# Substitutions in an antibody Fv against neural cell adhesion molecule L1

The target is an Ig-like C2-type domain of human neural cell adhesion molecule L1: PRLLFPTNSSSHLVALQGQPLVLECIAEGFPTPTIKWLRPSGPMPADRVTYQNHNKTLQLLKVGEEDDGEYRCLAENSLGSARHAYYVT

The starting Fv, numbered sequentially along each chain, is: VH: EVKLVESGGGLVKPGGSLKLSCAASGFTFSRHAMSWVRQTPEKRLEWVVSIYDPTQISYLDSVKGRFTVSRDNARNILYLQMTSLRSEDTAMYFCARITKPKGSHAAVMDVWGAGTSVTVSS VL: DVLMTQTPLSLPVSLGDQASISCRSSQTLSYNNEIYYLDWFLQKPGQSPKLLIYKASNRFSGVPDRFSGSGSGTDFTLKISRVEAEDLGVYYCFQDFTLPYTFGGGTKLEIK

All structures and binding effects here are computed predictions, and experiments might show something different.

Design 1. Heavy-chain K100R with light-chain N32L+Y101W is predicted to impair binding relative to the starting Fv. Originally, heavy-chain Lys100 forms a salt bridge with target Asp68, light-chain Asn32 hydrogen-bonds to target Ser10, and light-chain Tyr101 grazes target Leu38 and Arg72. The variant cannot be placed reliably, so its contacts are unknown. Leucine has no polar side chain to offer Ser10, which may contribute, but the three effects cannot be separated.

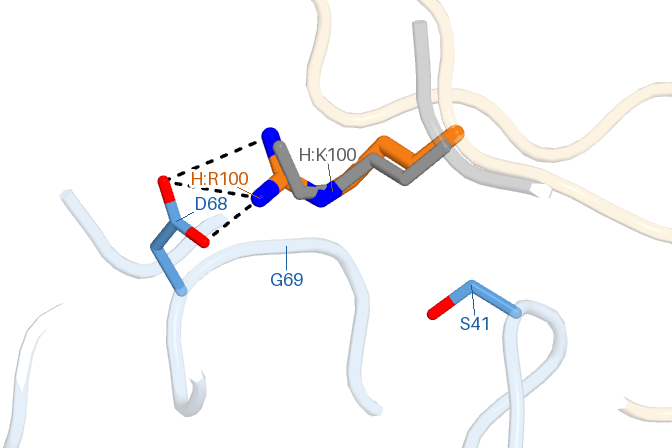
Heavy-chain K100R is shown near target Ser41, Asp68 and Gly69, with the old side chain gray, the new one orange and target residues blue. These views use one predicted model apiece and draw its polar contacts as dashes; some don't hold up in repeat predictions, and the text doesn't count them.

Design 2. With light-chain Y31W+Y37M, predicted binding is much weaker than that of the starting Fv. Light-chain Tyr31 lies against target Ser9, Arg83, His84 and Ala85, while light-chain Tyr37 hydrogen-bonds to target Glu70 and Tyr87. No dependable structure emerges for the variant. Methionine lacks the tyrosine hydroxyl and tryptophan needs more room, so either could be responsible.

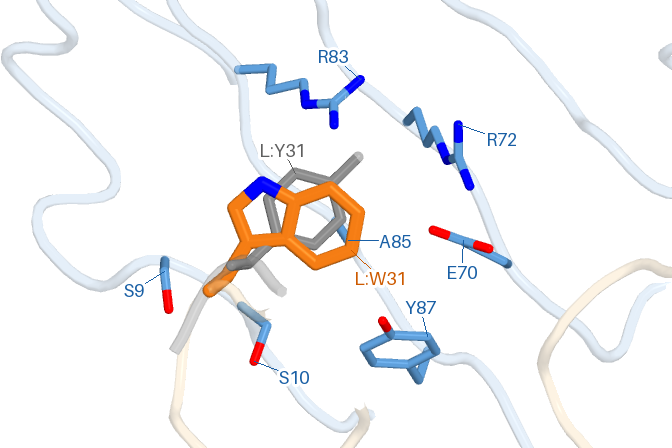
Light-chain Y31W is shown among target residues including Ser9, Arg72, Arg83 and Ala85.

Design 3. Heavy-chain D53V+K100Y with light-chain I35K is predicted to be strongly deleterious. In the starting Fv, heavy-chain Asp53 rests on target Pro43 and light-chain Ile35 on target Tyr87. The new binding geometry is uncertain. Tyrosine cannot reproduce the salt bridge to target Asp68, and lysine brings charge to a hydrophobic contact, both plausible costs.

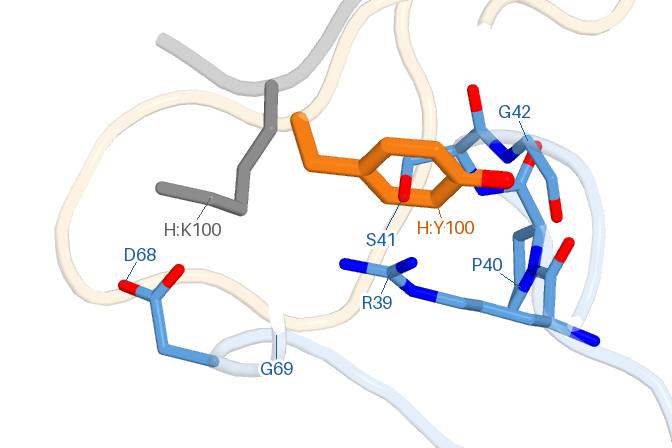
Heavy-chain K100Y is overlaid on the earlier design's pose, near target Arg39 to Gly42, Asp68 and Gly69.

Design 4. Heavy-chain R31K is predicted to be neutral. Arginine and lysine both only brush the target loop at Ser41, Gly42 and Pro43. Exchanging one positive side chain for another probably matters little at so peripheral a site, and the starting Fv is retained.

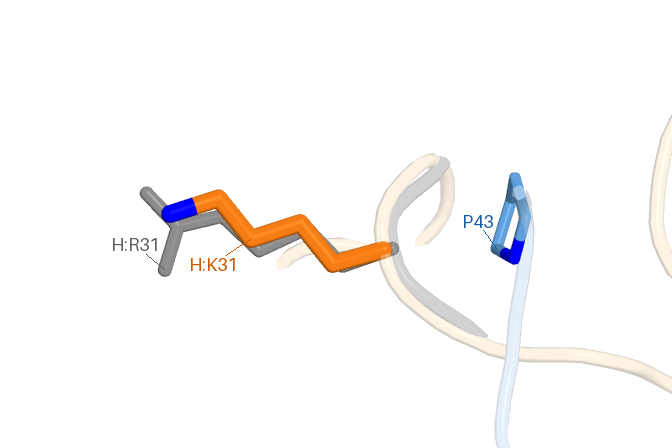
Heavy-chain R31K is shown beside target Pro43.

Design 5. Light-chain F97Y leaves predicted binding about the same. Tyrosine loses the close packing of phenylalanine against target Arg83 but keeps the hydrogen bond to that residue. The bond comes from the antibody's backbone, which may explain the tolerance. The substitution is not kept.

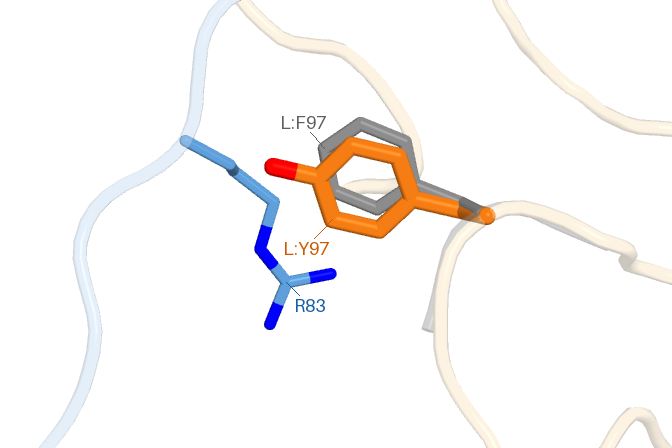
Light-chain F97Y is shown beside target Arg83.

Design 6. Light-chain Y31F is predicted to improve binding and gives the best design so far. The residue keeps its backbone hydrogen bond to target Ser9 and still lies against target Ser9, Arg83 and Ala85, but it trades contact with target His84 for Arg72. Only the hydroxyl has been removed, which suggests that a plain aromatic ring settles better among the alanine and the nonpolar stems of the arginines.

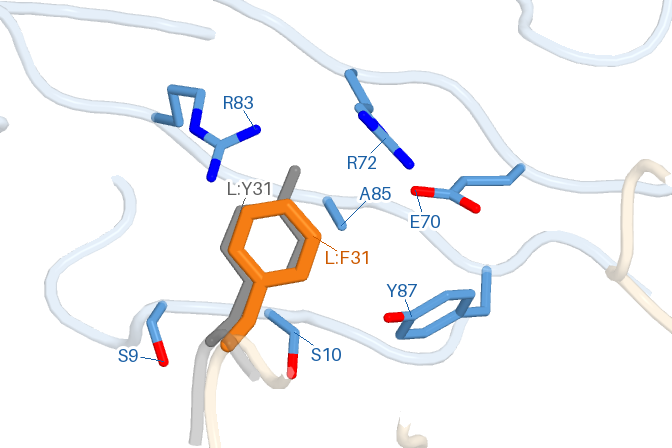
Light-chain Y31F is shown with target residues including Ser9, Arg72, Arg83 and Ala85.

Design 7. Adding heavy-chain R31N+H32Y to design 6 is predicted to be neutral. Both positions skim the target's Ser41 to Pro43 loop, and their replacements touch less of it. Nearby, heavy-chain Ala33 loses its backbone hydrogen bond with target Ser41, and heavy-chain Gln56 shifts its bond from the backbone of target Trp37 to that of Arg39. The backbone of light-chain Phe97 gains a bond to target Arg72. These changes may offset one another, and design 6 stands.

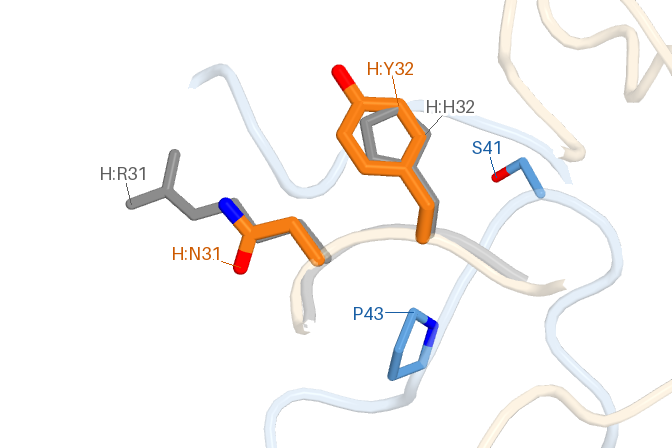
Heavy-chain R31N+H32Y is shown with target Ser41 and Pro43.

Design 8. Heavy-chain A33L+H105F performs about as well as design 6 in silico and is not adopted. Leucine exchanges alanine's backbone bond with target Ser41 for packing against target Pro40, Gly42 and Pro43. Phenylalanine gives up histidine's hydrogen bonds to target Val88 and Thr89, but reaches target His12 and forms a backbone bond with target Glu70. Heavy-chain Lys100 gains packing, while heavy-chain Asp53, Ile98 and Ala107 lose some along the target's Pro40 to Pro43 loop. The leucine may therefore gain its contacts at its neighbors' expense.

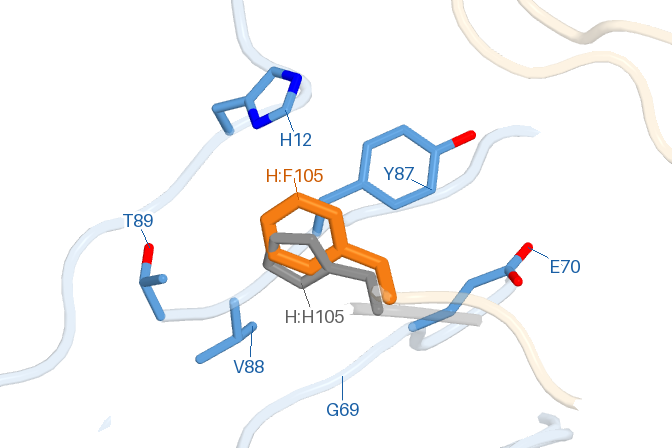
Heavy-chain H105F is shown with target His12, Gly69, Glu70 and Tyr87 to Thr89.

Design 9. Heavy-chain A33Y with light-chain N32K underperforms design 6 in silico by a wide margin. Beforehand, heavy-chain Ala33 is close enough to target Ser41 for their backbones to bond, and light-chain Asn32 bonds to target Ser10. The modelled complex is too uncertain to supply new contacts. Tyrosine may crowd the loop, or lysine may be a poor partner for the serine.

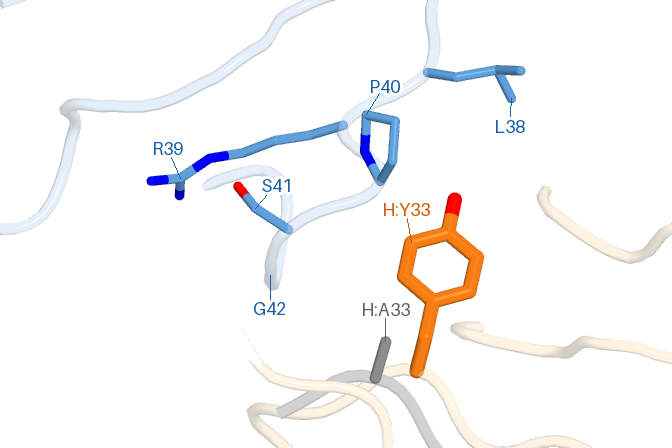
Heavy-chain A33Y is shown beside target Leu38 to Gly42.

Design 10. Light-chain Y37W is predicted to impair binding severely, so design 6 remains the best design so far. The tyrosine sits against target Glu70 and hydrogen-bonds to both it and target Tyr87. Although the variant has no trustworthy placement, the loss can be assigned to this one substitution. The larger indole probably cannot reproduce the position of the tyrosine hydroxyl, a reading consistent with design 2, where methionine also removes that group.

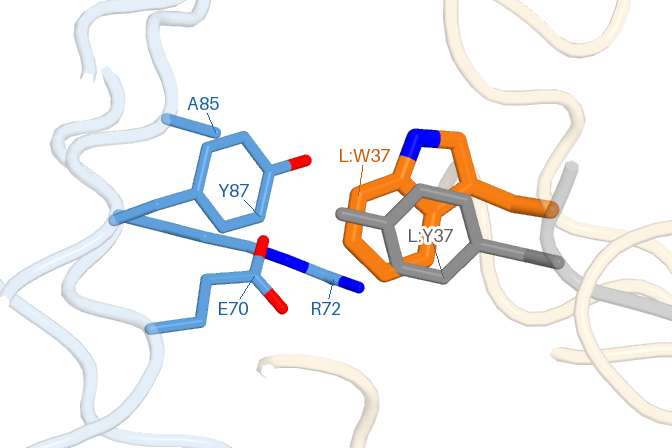
Light-chain Y37W is shown with target Glu70, Arg72, Ala85 and Tyr87.

Design 11. With light-chain F31Y+I35T, predicted binding is weaker than in design 6. The restored tyrosine hydrogen-bonds to target Arg72 instead of packing against it, and threonine hardly reaches target Tyr87, which isoleucine contacts closely. Reversing a favorable substitution probably accounts for some of the loss despite the new bond, and the smaller, more polar threonine may add to it.

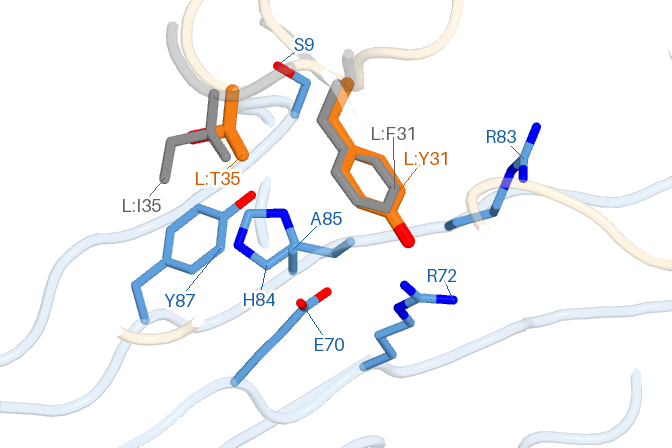
Light-chain F31Y+I35T is shown with target residues including Ser9, Arg72, Arg83 and Tyr87.

Design 12. Heavy-chain R31K+Q56V+H105F outperforms design 6 in silico, and all three substitutions are carried forward. Heavy-chain Lys31 stays peripheral. Valine loses glutamine's hydrogen bond to the backbone of target Trp37 and only grazes target Leu38. Phenylalanine sheds histidine's hydrogen bonds but keeps its packing against target Gly69, Tyr87 and Val88 and adds target His12, from which light-chain Glu34 loses packing. The broader ring contact is a plausible source of the gain. However, H105F is never tested alone, and its pairing with A33L in design 8 is neutral.

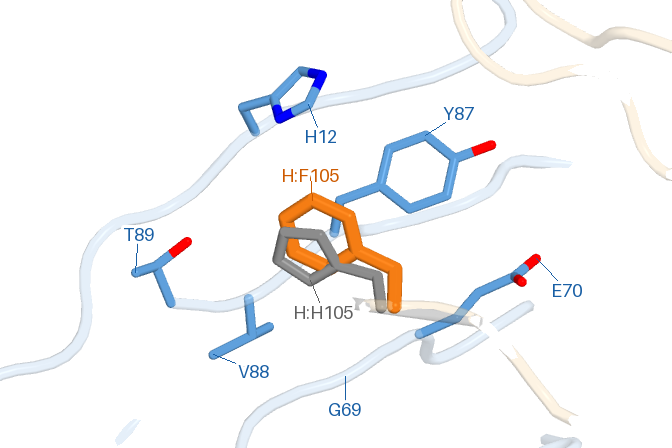
Heavy-chain H105F is shown near target His12, Gly69, Glu70 and Tyr87 to Thr89.

Design 13. Heavy-chain F105A with light-chain Y101G is predicted to be deleterious relative to design 12. Alanine still meets target Gly69 and Tyr87 and gains a backbone bond with target Glu70, but no longer packs against target His12 or Val88. Glycine removes the tyrosine's faint contact with target Arg72. Loss of the phenylalanine ring is a likely cost, though glycine could also loosen its own loop.

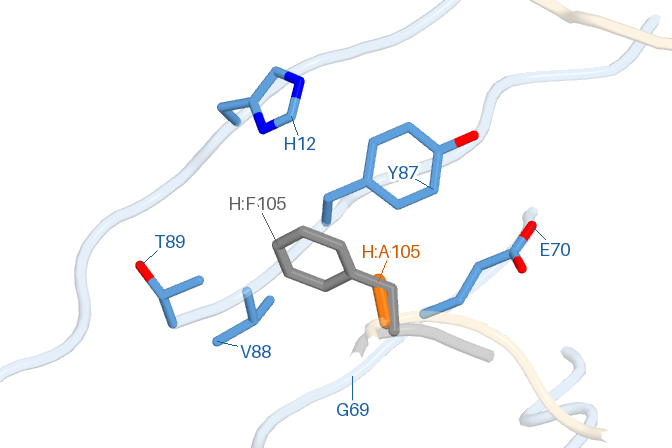
Heavy-chain F105A is shown with target His12, Gly69, Glu70 and Tyr87 to Thr89.

Design 14. Heavy-chain H32F+S104G with light-chain F97L underperforms design 12 in silico. Heavy-chain position 32 remains marginal, and heavy-chain position 104 makes no persistent contact as either residue. Light-chain Leu97 keeps the backbone bond to target Arg83, packs against it and adds a bond to target Arg72. The contacts do not explain the decline, and design 12 is retained.

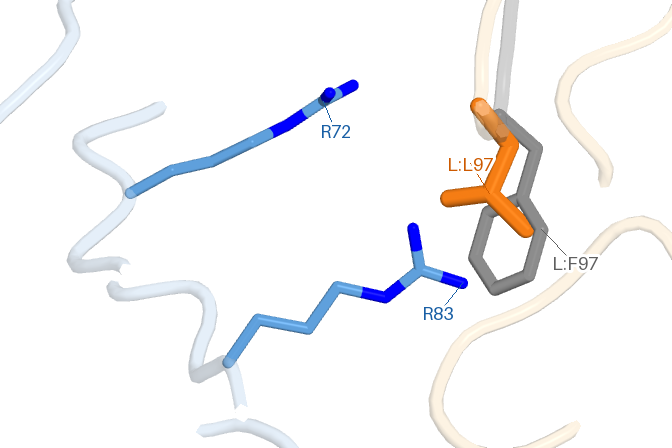
Light-chain F97L is shown with target Arg72 and Arg83.

Design 15. Heavy-chain S104T with light-chain L99F is predicted to be beneficial relative to design 12, and both are kept. Neither original residue contacts the target consistently. Threonine now brushes target Asp68 and Gly69, while phenylalanine rests against target Leu38. Light-chain Phe97 gains a backbone bond to target Arg72 and packing against Arg83, and heavy-chain Lys100 exchanges contact with target Gly69 for Ser41. The new hydrophobic contact with Leu38 may drive the gain, but neither substitution is tested separately.

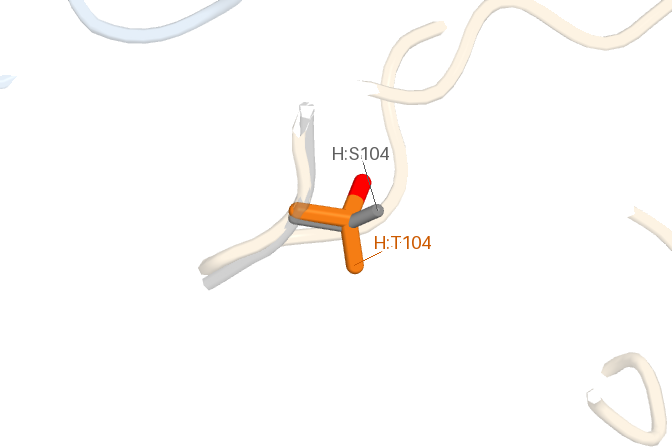
Heavy-chain S104T is shown, with no target residue close enough to be drawn.

Design 15 is the best overall, with much stronger predicted binding than the starting Fv and an interface modelled with moderate confidence. It carries heavy-chain R31K+Q56V+S104T+H105F and light-chain Y31F+L99F.

Its sequence is: VH: EVKLVESGGGLVKPGGSLKLSCAASGFTFSKHAMSWVRQTPEKRLEWVVSIYDPTVISYLDSVKGRFTVSRDNARNILYLQMTSLRSEDTAMYFCARITKPKGTFAAVMDVWGAGTSVTVSS VL: DVLMTQTPLSLPVSLGDQASISCRSSQTLSFNNEIYYLDWFLQKPGQSPKLLIYKASNRFSGVPDRFSGSGSGTDFTLKISRVEAEDLGVYYCFQDFTFPYTFGGGTKLEIK

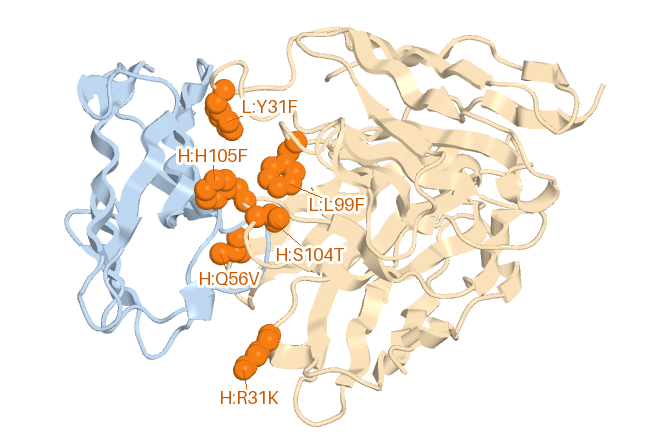
The final complex is shown with the target pale blue, the Fv pale orange and the side chains that differ from the start as orange spheres.

Against this target, the predictions favor aromatic side chains laid over the strands, supported by well-placed polar groups. The clearest evidence is for phenylalanine at light-chain 31, against target Arg72, Arg83 and Ala85, and tyrosine at light-chain 37, bonded to target Glu70 and Tyr87. Combined substitutions also support phenylalanine at heavy-chain 105, against target His12, Tyr87 and Val88, and at light-chain 99, against target Leu38.

With less certainty, the predictions favor keeping heavy-chain Lys100 for its salt bridge to target Asp68, polar light-chain Asn32 for target Ser10, and hydrophobic light-chain Ile35 for target Tyr87. Heavy-chain Tyr52, Asp53, Ile98 and Ala107 cover the target's Pro40 to Pro43 loop, while heavy-chain position 31 at its edge tolerates lysine or asparagine. The change most clearly to avoid is replacing light-chain Tyr37. Tyrosine at heavy-chain 33, alanine at heavy-chain 105, and glycine at heavy-chain 104 or light-chain 101 also warrant caution, since each appears only in a combination with weaker predicted binding.